# Design review: a minibinder against a YrbI-family phosphatase

The starting design was a helical minibinder of 92 residues, set against a mostly helical face of the YrbI-family 3-deoxy-D-manno-octulosonate 8-phosphate phosphatase from Synergistales.

Target sequence: MIRLFVLDVDGTLTEGEILLDGRGGETKRFDIQDGMGLVLLRRAGIGTAFLSGRASDPTDQRARDLGVPRCANGAADKLPLLRRWADEDGLTPEEVAYMGDDLPDLECLSWSGFPIVPSNGRPEALRLARYVTPRPGGRGAVRDAADRVLLANAREREGIHHP

Starting binder: GILDLLEDIKEEIENVEFDEEETLEAIETIKEYVENEEYSELLDYLEENQGSNLGSDLGGVILEYIQNEADREEALEVLDIIEEMVKEAAER

Structure prediction before any mutation:
Amino acid sequence: MIRLFVLDVDGTLTEGEILLDGRGGETKRFDIQDGMGLVLLRRAGIGTAFLSGRASDPTDQRARDLGVPRCANGAADKLPLLRRWADEDGLTPEEVAYMGDDLPDLECLSWSGFPIVPSNGRPEALRLARYVTPRPGGRGAVRDAADRVLLANAREREGIHHP
Amino acid sequence: GILDLLEDIKEEIENVEFDEEETLEAIETIKEYVENEEYSELLDYLEENQGSNLGSDLGGVILEYIQNEADREEALEVLDIIEEMVKEAAER
């Protein structure tokens, strides 16, 4: 049963564009359906967390707006932090879904029991995916992932009695 | 609770492009599976139609009720409210 969903931000929750204003400011575009997906996971009692290798103020704002309780914004190495969050919640890798799209995500994707990659992810990431989302990063991929995690848990409840 | 979820669903419906006819058809299909307690078939339907339209994406809402096995009537009431929200948004 998946109990924690951790996702990369750039290229997964966003399209991967970097929008700089020349004055040190940065903006990000987020999809409303992805936000709803994260809300549905929280309501189902599934923990959520952002794990970003790029420090960015919009990432923290999005986490606050959606009630995502864990946001690592600028992590140099993702896997140790992912393992720490799992340990804090007493979870095995099989209980953790991880979503990412690129080389910095490969160790987390390999460690997770439910690795998810957006349709436009890198080939290296796609090869590790248990589920590839129909929609691309920043345009519904996280909603597809959230719905698939909910489906997987619902099937596991039904399948316990029908192997 | 449920009022907060419905407000979130309303915001999604008002801000996402969708085909009214396809969406209402999907909602009606989900209602039939819930009414008849055909939950394995509903899970198959939702998996097969994942990401295809707003109606099938609303399946995540219903999975909360199915996972609890508690309240078919509440699930049907929620689906009726969502159906009316879709009709109202499409009238624009």

All structures and binding effects described here were computed rather than measured, and could be mistaken.

Binder helix 1 lay along target I32, Q33, M36 and R43, with its E12 forming a salt bridge to target R143. Helix 3 covered target L151 and A154 and paired acidic side chains with target R148 and R155. In the following loop, Q50 hydrogen-bonded to target Y131, R148 and the backbone of D144. Helix 4 brought D57 to target R135, V61 to target L40 and Q67 to target R157.

Each variant was built on the best design so far, the incumbent, and compared with it.

## Variant 1: E11D/L43I/E69N

Modelled against the target, E11D/L43I/E69N showed a large loss in affinity. In the starting binder, E11 had rested on target I32 and L43 on target A154 and R155, while E69 had no stable partner. The variant could not be placed reliably, so its contacts could not reveal which swap was responsible. The starting design remained the incumbent.

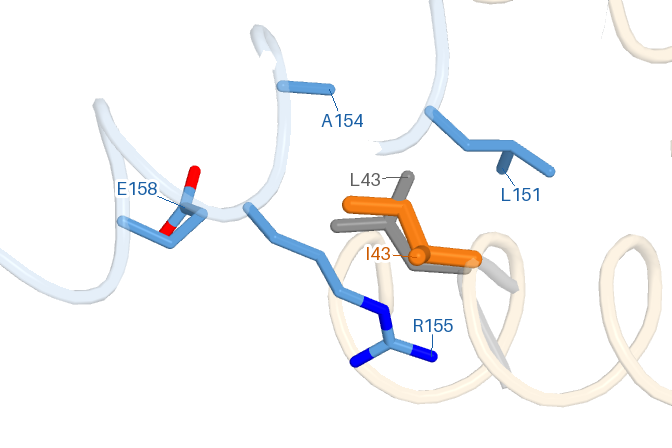
L43I overlaid on the earlier pose, with the old side chain in gray, the new one in orange and target L151, A154, R155 and E158 in blue. These views use one predicted model apiece and draw its polar contacts as dashes; the text goes by what most predictions agree on, which may be fewer bonds.

## Variant 2: G60V

As far as predicted binding went, G60V was strongly beneficial. The glycine in helix 4 had made no lasting contact, whereas valine packed against target D147 and L150. It probably filled empty space at the interface, and replacing a flexible glycine may also have steadied the helix. Elsewhere, binder E69 gained a salt bridge to target R43, and binder E47 lost one to target R148. This variant became the incumbent.

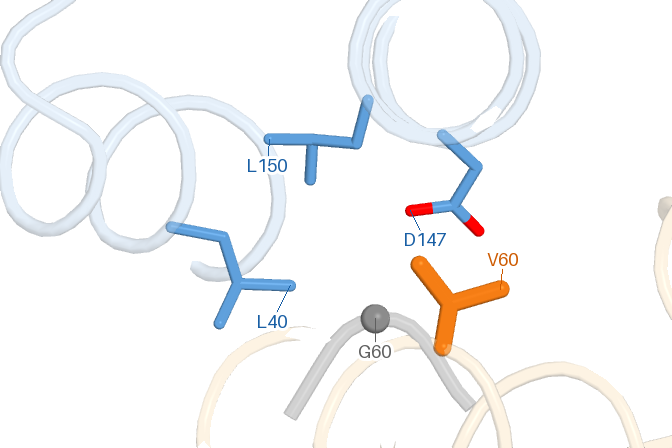
G60V with target L40, D147 and L150.

## Variant 3: E12H/L43H/L54Y

The E12H/L43H/L54Y variant was predicted to lose much of its affinity and was dropped. Binder E12 had engaged target Q33, M36 and R143, L43 had lain against target A154 and R155, and L54 had only grazed target Q33. No dependable pose emerged. A mostly neutral histidine would replace neither an acid nor an aliphatic side chain well, but the swaps were not tested separately.

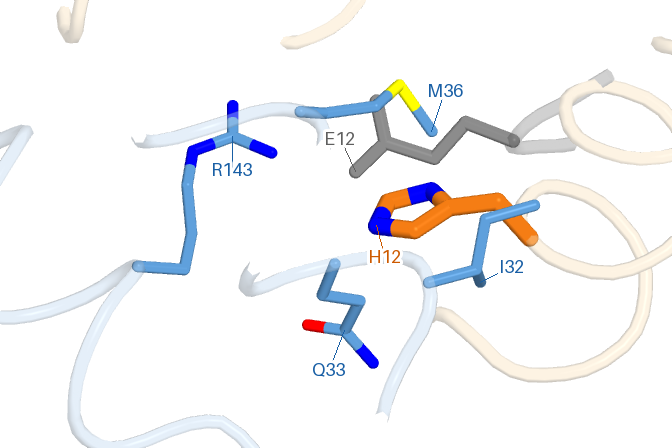
E12H with target I32, Q33, M36 and R143.

## Variant 4: V61T

V61T alone produced a large loss in computed affinity and was not kept. Binder V61 had nestled against target M36 and L40, and with threonine the binder had no convincing placement. The two side chains have nearly the same shape, so the likely cost was putting a hydroxyl in place of a methyl against a nonpolar patch.

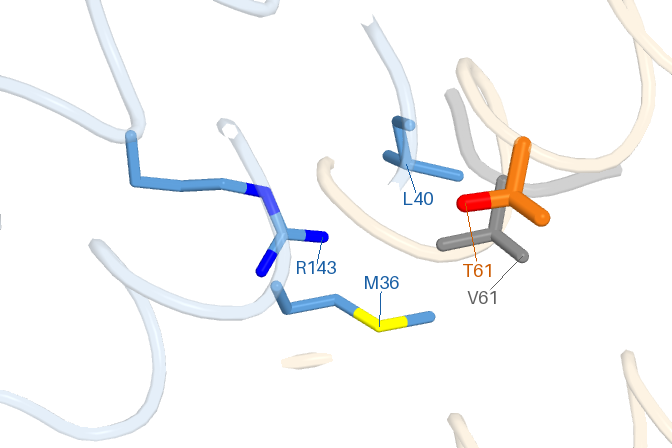
V61T overlaid on the earlier pose, with target M36, L40 and R143.

## Variant 5: D4R/E47D/L63Y

For predicted binding, D4R/E47D/L63Y was detrimental, and the incumbent stood. Binder position 4 lost its faint contact with target R43. The shorter D47 formed salt bridges to target R148 and R155 but gave up the packing on target L151. Binder Y63 settled on target A154, while binder V60 and Q67 lost their packing on target L150 and A154, respectively. Lost packing may have outweighed the additions, which included a hydrogen bond from binder S40 to target E158.

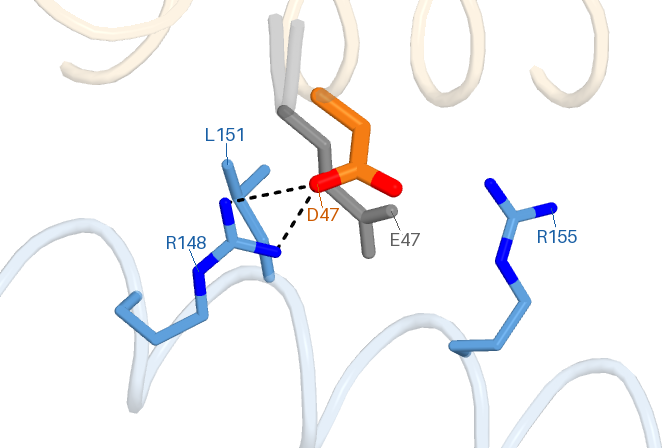
E47D with target R148, L151 and R155.

## Variant 6: Q50E/D57S/V60P

The Q50E/D57S/V60P variant lost affinity heavily in the prediction and was discarded. Binder Q50 had hydrogen-bonded to target Y131, D144 and R148, D57 had held target Q33, R135 and R143, and V60 had covered target D147 and L150. The binder shifted, and none of the replacements kept a stable contact. Proline may have distorted helix 4, though its effect was not isolated.

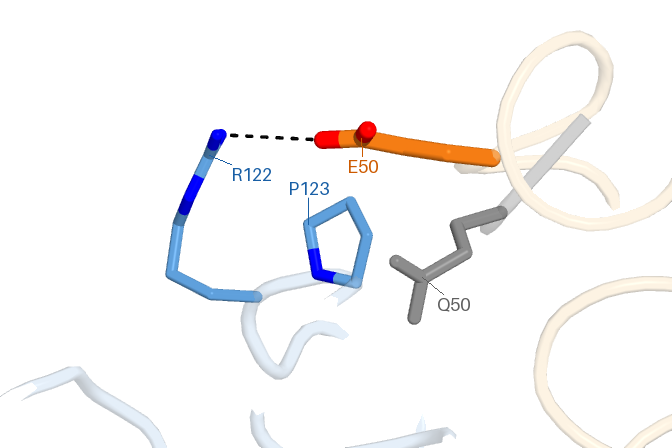
Q50E, with the old binder overlaid on the new pose, and target R122 and P123.

## Variant 7: Y39L/S40Y/L42Q

Evaluated against the target, Y39L/S40Y/L42Q gave a large predicted loss in affinity and was set aside. Binder Y39 and L42 had made no consistent target contact, and S40 had only brushed target R155. The variant had no reliable pose, and the contacts did not explain why. The swaps may have disturbed how helix 3 packed within the binder.

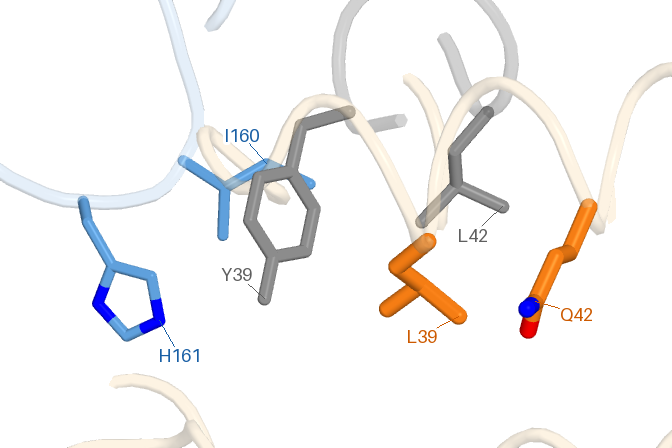
L42Q and Y39L overlaid on the earlier pose, with target I160 and H161.

## Variant 8: Q50E/D57S/Q67K

In terms of modelled binding, Q50E/D57S/Q67K was strongly detrimental and was not adopted. Binder E50 kept a hydrogen bond to target Y131 and formed a salt bridge with target R148, but lost the bond to the backbone of target D144. S57 gave up the aspartate's links to target Q33, R135 and R143, and K67 put a positive charge beside target R157. Both the thinner polar network and the repulsion plausibly contributed.

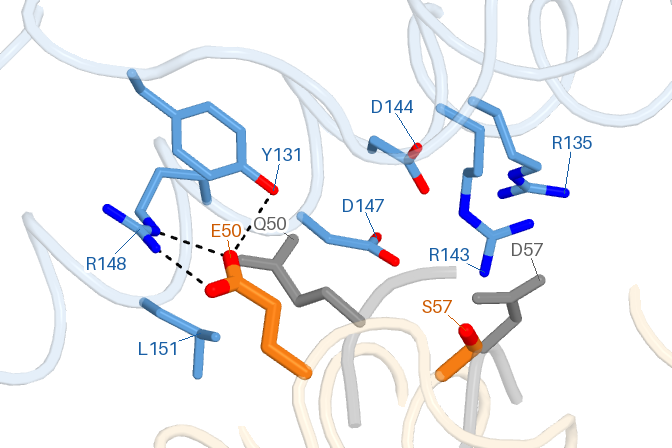
Q50E and D57S with target Y131, R135, R143, D144, D147 and R148.

## Variant 9: L43I/L63F/A75G

The L43I/L63F/A75G variant gained predicted affinity. Binder I43 kept the contacts with target A154 and R155 and added L151. F63 packed on target L151 and A154, which leucine had scarcely reached, while position 75 stayed out of contact. Fuller coverage of this nonpolar patch was the likely benefit, although no single swap could be credited. All three joined G60V in the incumbent. L43I had also been part of variant 1, so that loss probably depended on its companions.

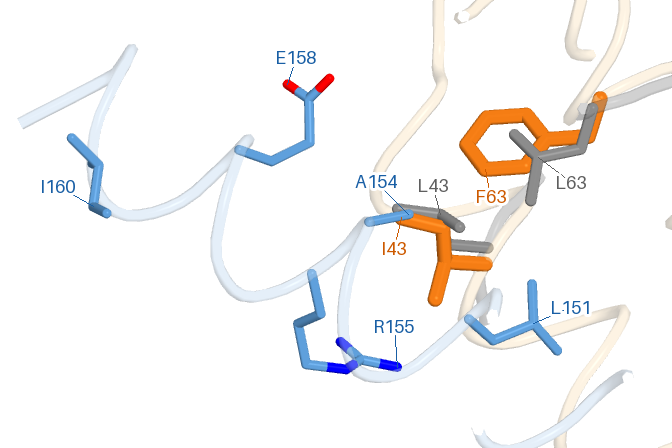
L43I and L63F with target L151, A154, R155, E158 and I160.

## Variant 10: E64T

E64T brought essentially no change in computed affinity. Binder E64 had leaned on target L150 and formed a salt bridge with R157, whereas threonine only skimmed target L40, A44 and L150. New contacts from the binder's G1 backbone to target R43, and from binder N68 to target A44, may have compensated. The incumbent kept E64.

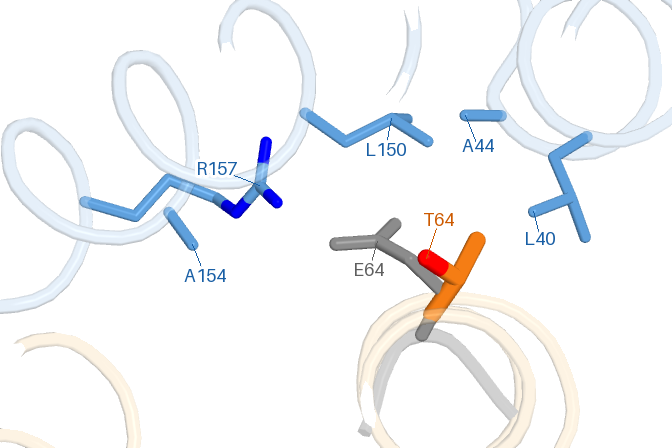
E64T with target L40, A44, L150, A154 and R157.

## Variant 11: V61T/Q67K/V78M

As far as expected binding went, V61T/Q67K/V78M was severely detrimental and went no further. Binder V61 had sat on target M36 and L40, Q67 had lightly touched target R157 and E158, and V78 had no regular target partner. No trustworthy pose was found. Given variant 4, V61T could have been enough to cause the loss.

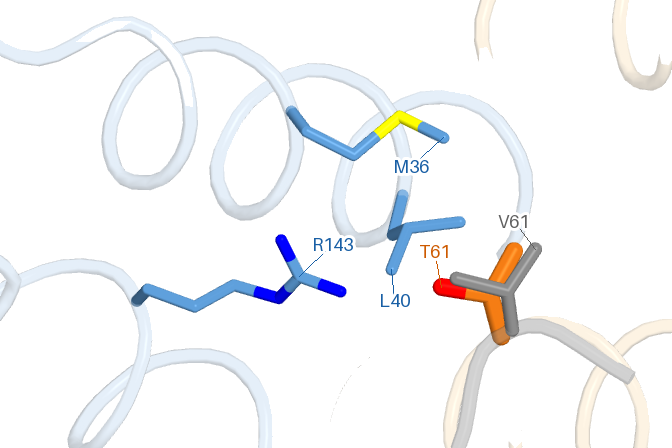
V61T superimposed on the earlier pose, with target M36, L40 and R143.

## Variant 12: N68L

The N68L variant lost predicted affinity, so N68 stayed. The swap merely traded a glancing contact with target A44 for one with target R43, which explained little. The cost may have been indirect, since binder V61 lost its packing on target M36 and binder E69 its salt bridge to target R43.

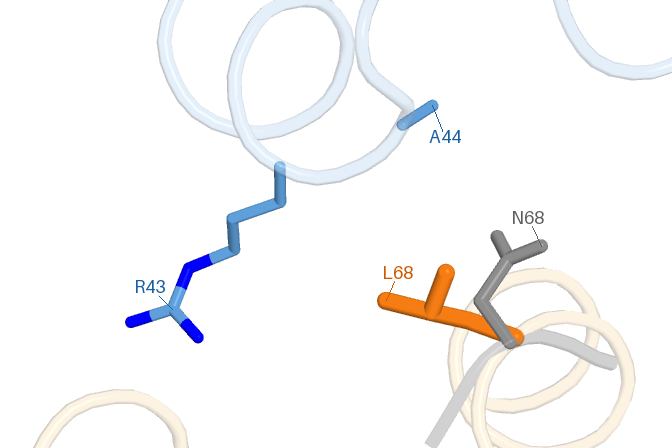
N68L with target R43 and A44.

## Variant 13: I43H/Q67Y/E69Y

Modelled against the target, I43H/Q67Y/E69Y showed a steep loss in affinity and was rejected. It replaced binder I43, which had covered target L151, A154 and R155, along with the lightly engaged Q67 and the E69 that had paired with target R43. The binder could not be placed with confidence. As in variant 3, histidine may have suited the nonpolar patch poorly, but it was never tested alone.

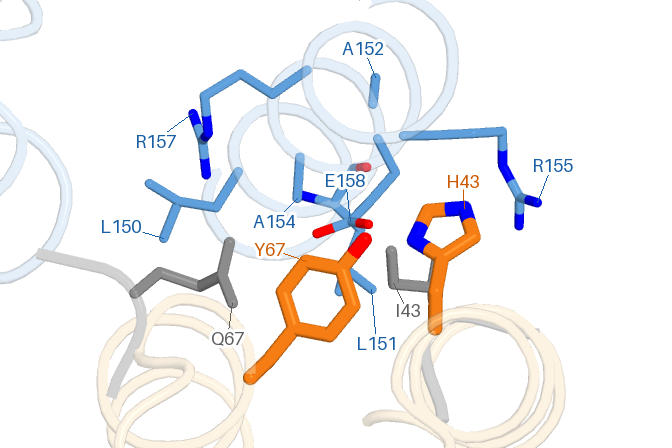
I43H and Q67Y overlaid on the earlier pose, with target L151, A154, R155, R157 and E158.

## Variant 14: V61T

Applied alone to the updated incumbent, V61T was highly detrimental to predicted binding, and valine was retained. Where binder V61 had packed against target M36 and L40, threonine again left no credible pose. The extra packing from variant 9 apparently could not offset a polar group here.

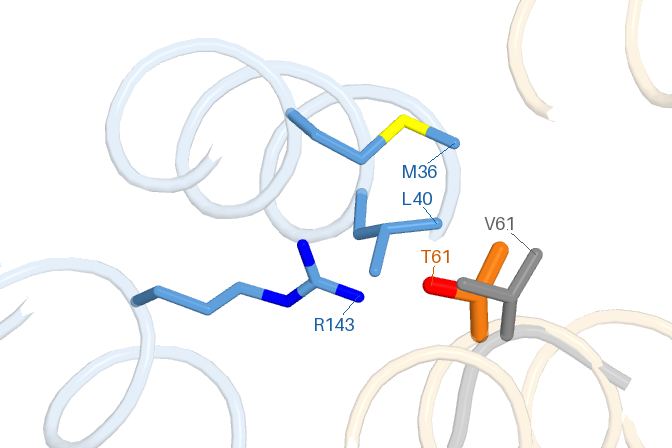
V61T placed on the earlier pose, with target M36, L40 and R143.

## Variant 15: Q67K

The Q67K variant roughly kept its predicted affinity. Lysine replaced marginal contacts to target R157 and E158 with a salt bridge to E158, while binder F63 lost its packing on target L151. These changes may have cancelled, or the salt bridge may have been worth little. The incumbent was unchanged.

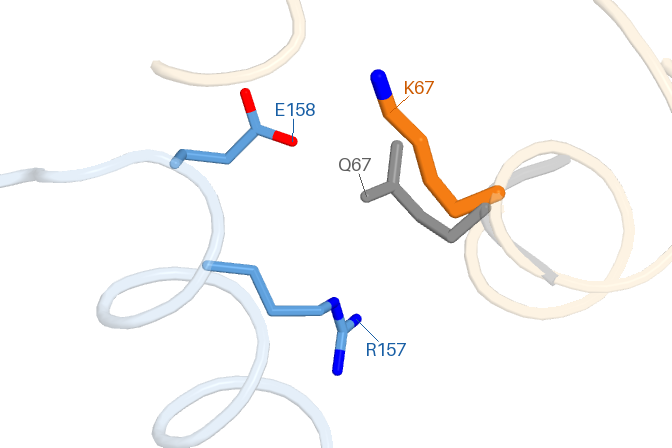
Q67K with target R157 and E158.

## The final design: L43I/G60V/L63F/A75G

The best design was variant 9, which carried G60V forward from variant 2. It was predicted to bind far better than the start, and its interface was modelled with confidence.

Final binder: GILDLLEDIKEEIENVEFDEEETLEAIETIKEYVENEEYSELIDYLEENQGSNLGSDLGVVIFEYIQNEADREEGLEVLDIIEEMVKEAAER

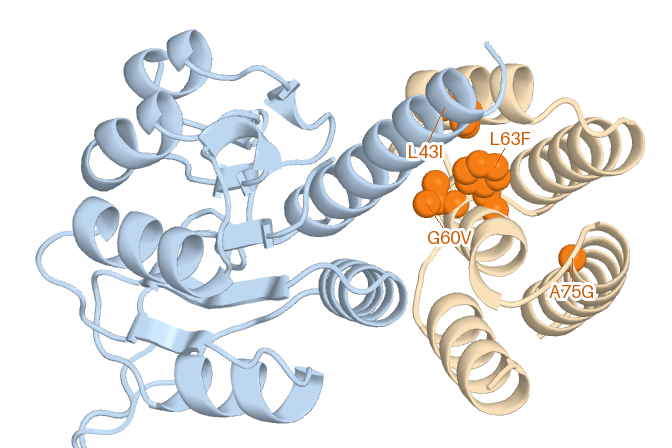
The final complex, with the target in pale blue, the binder in pale orange and the side chains changed from the start as orange spheres.

## What the target wants from a binder

The predictions favored nonpolar side chains at two patches. At the first, binder V60 met target D147, beside binder V61 on target M36 and L40. G60V was the only gain traced to a single swap, and every variant containing V61T fared far worse. At the second, aliphatic I43 and aromatic F63, introduced together, covered target L151 and A154.

Around these patches, the favored design kept polar partners for an arginine-rich surface: binder E12 for target R143, D44 and E47 for target R155, D57 for target R135, E69 for target R43, and Q50 for target Y131 and R148. None was swapped alone, so their individual worth remained uncertain. Binder positions 64 and 67 were more forgiving, accepting threonine and lysine, respectively, without a predicted gain.

The predictions argued most directly against a polar side chain at binder position 61, and less strongly against leucine at 68. Combined swaps also suggested avoiding histidine at 43, proline at 60, removal of the acids at 12, 57 and 69, and wholesale changes to positions 39, 40 and 42.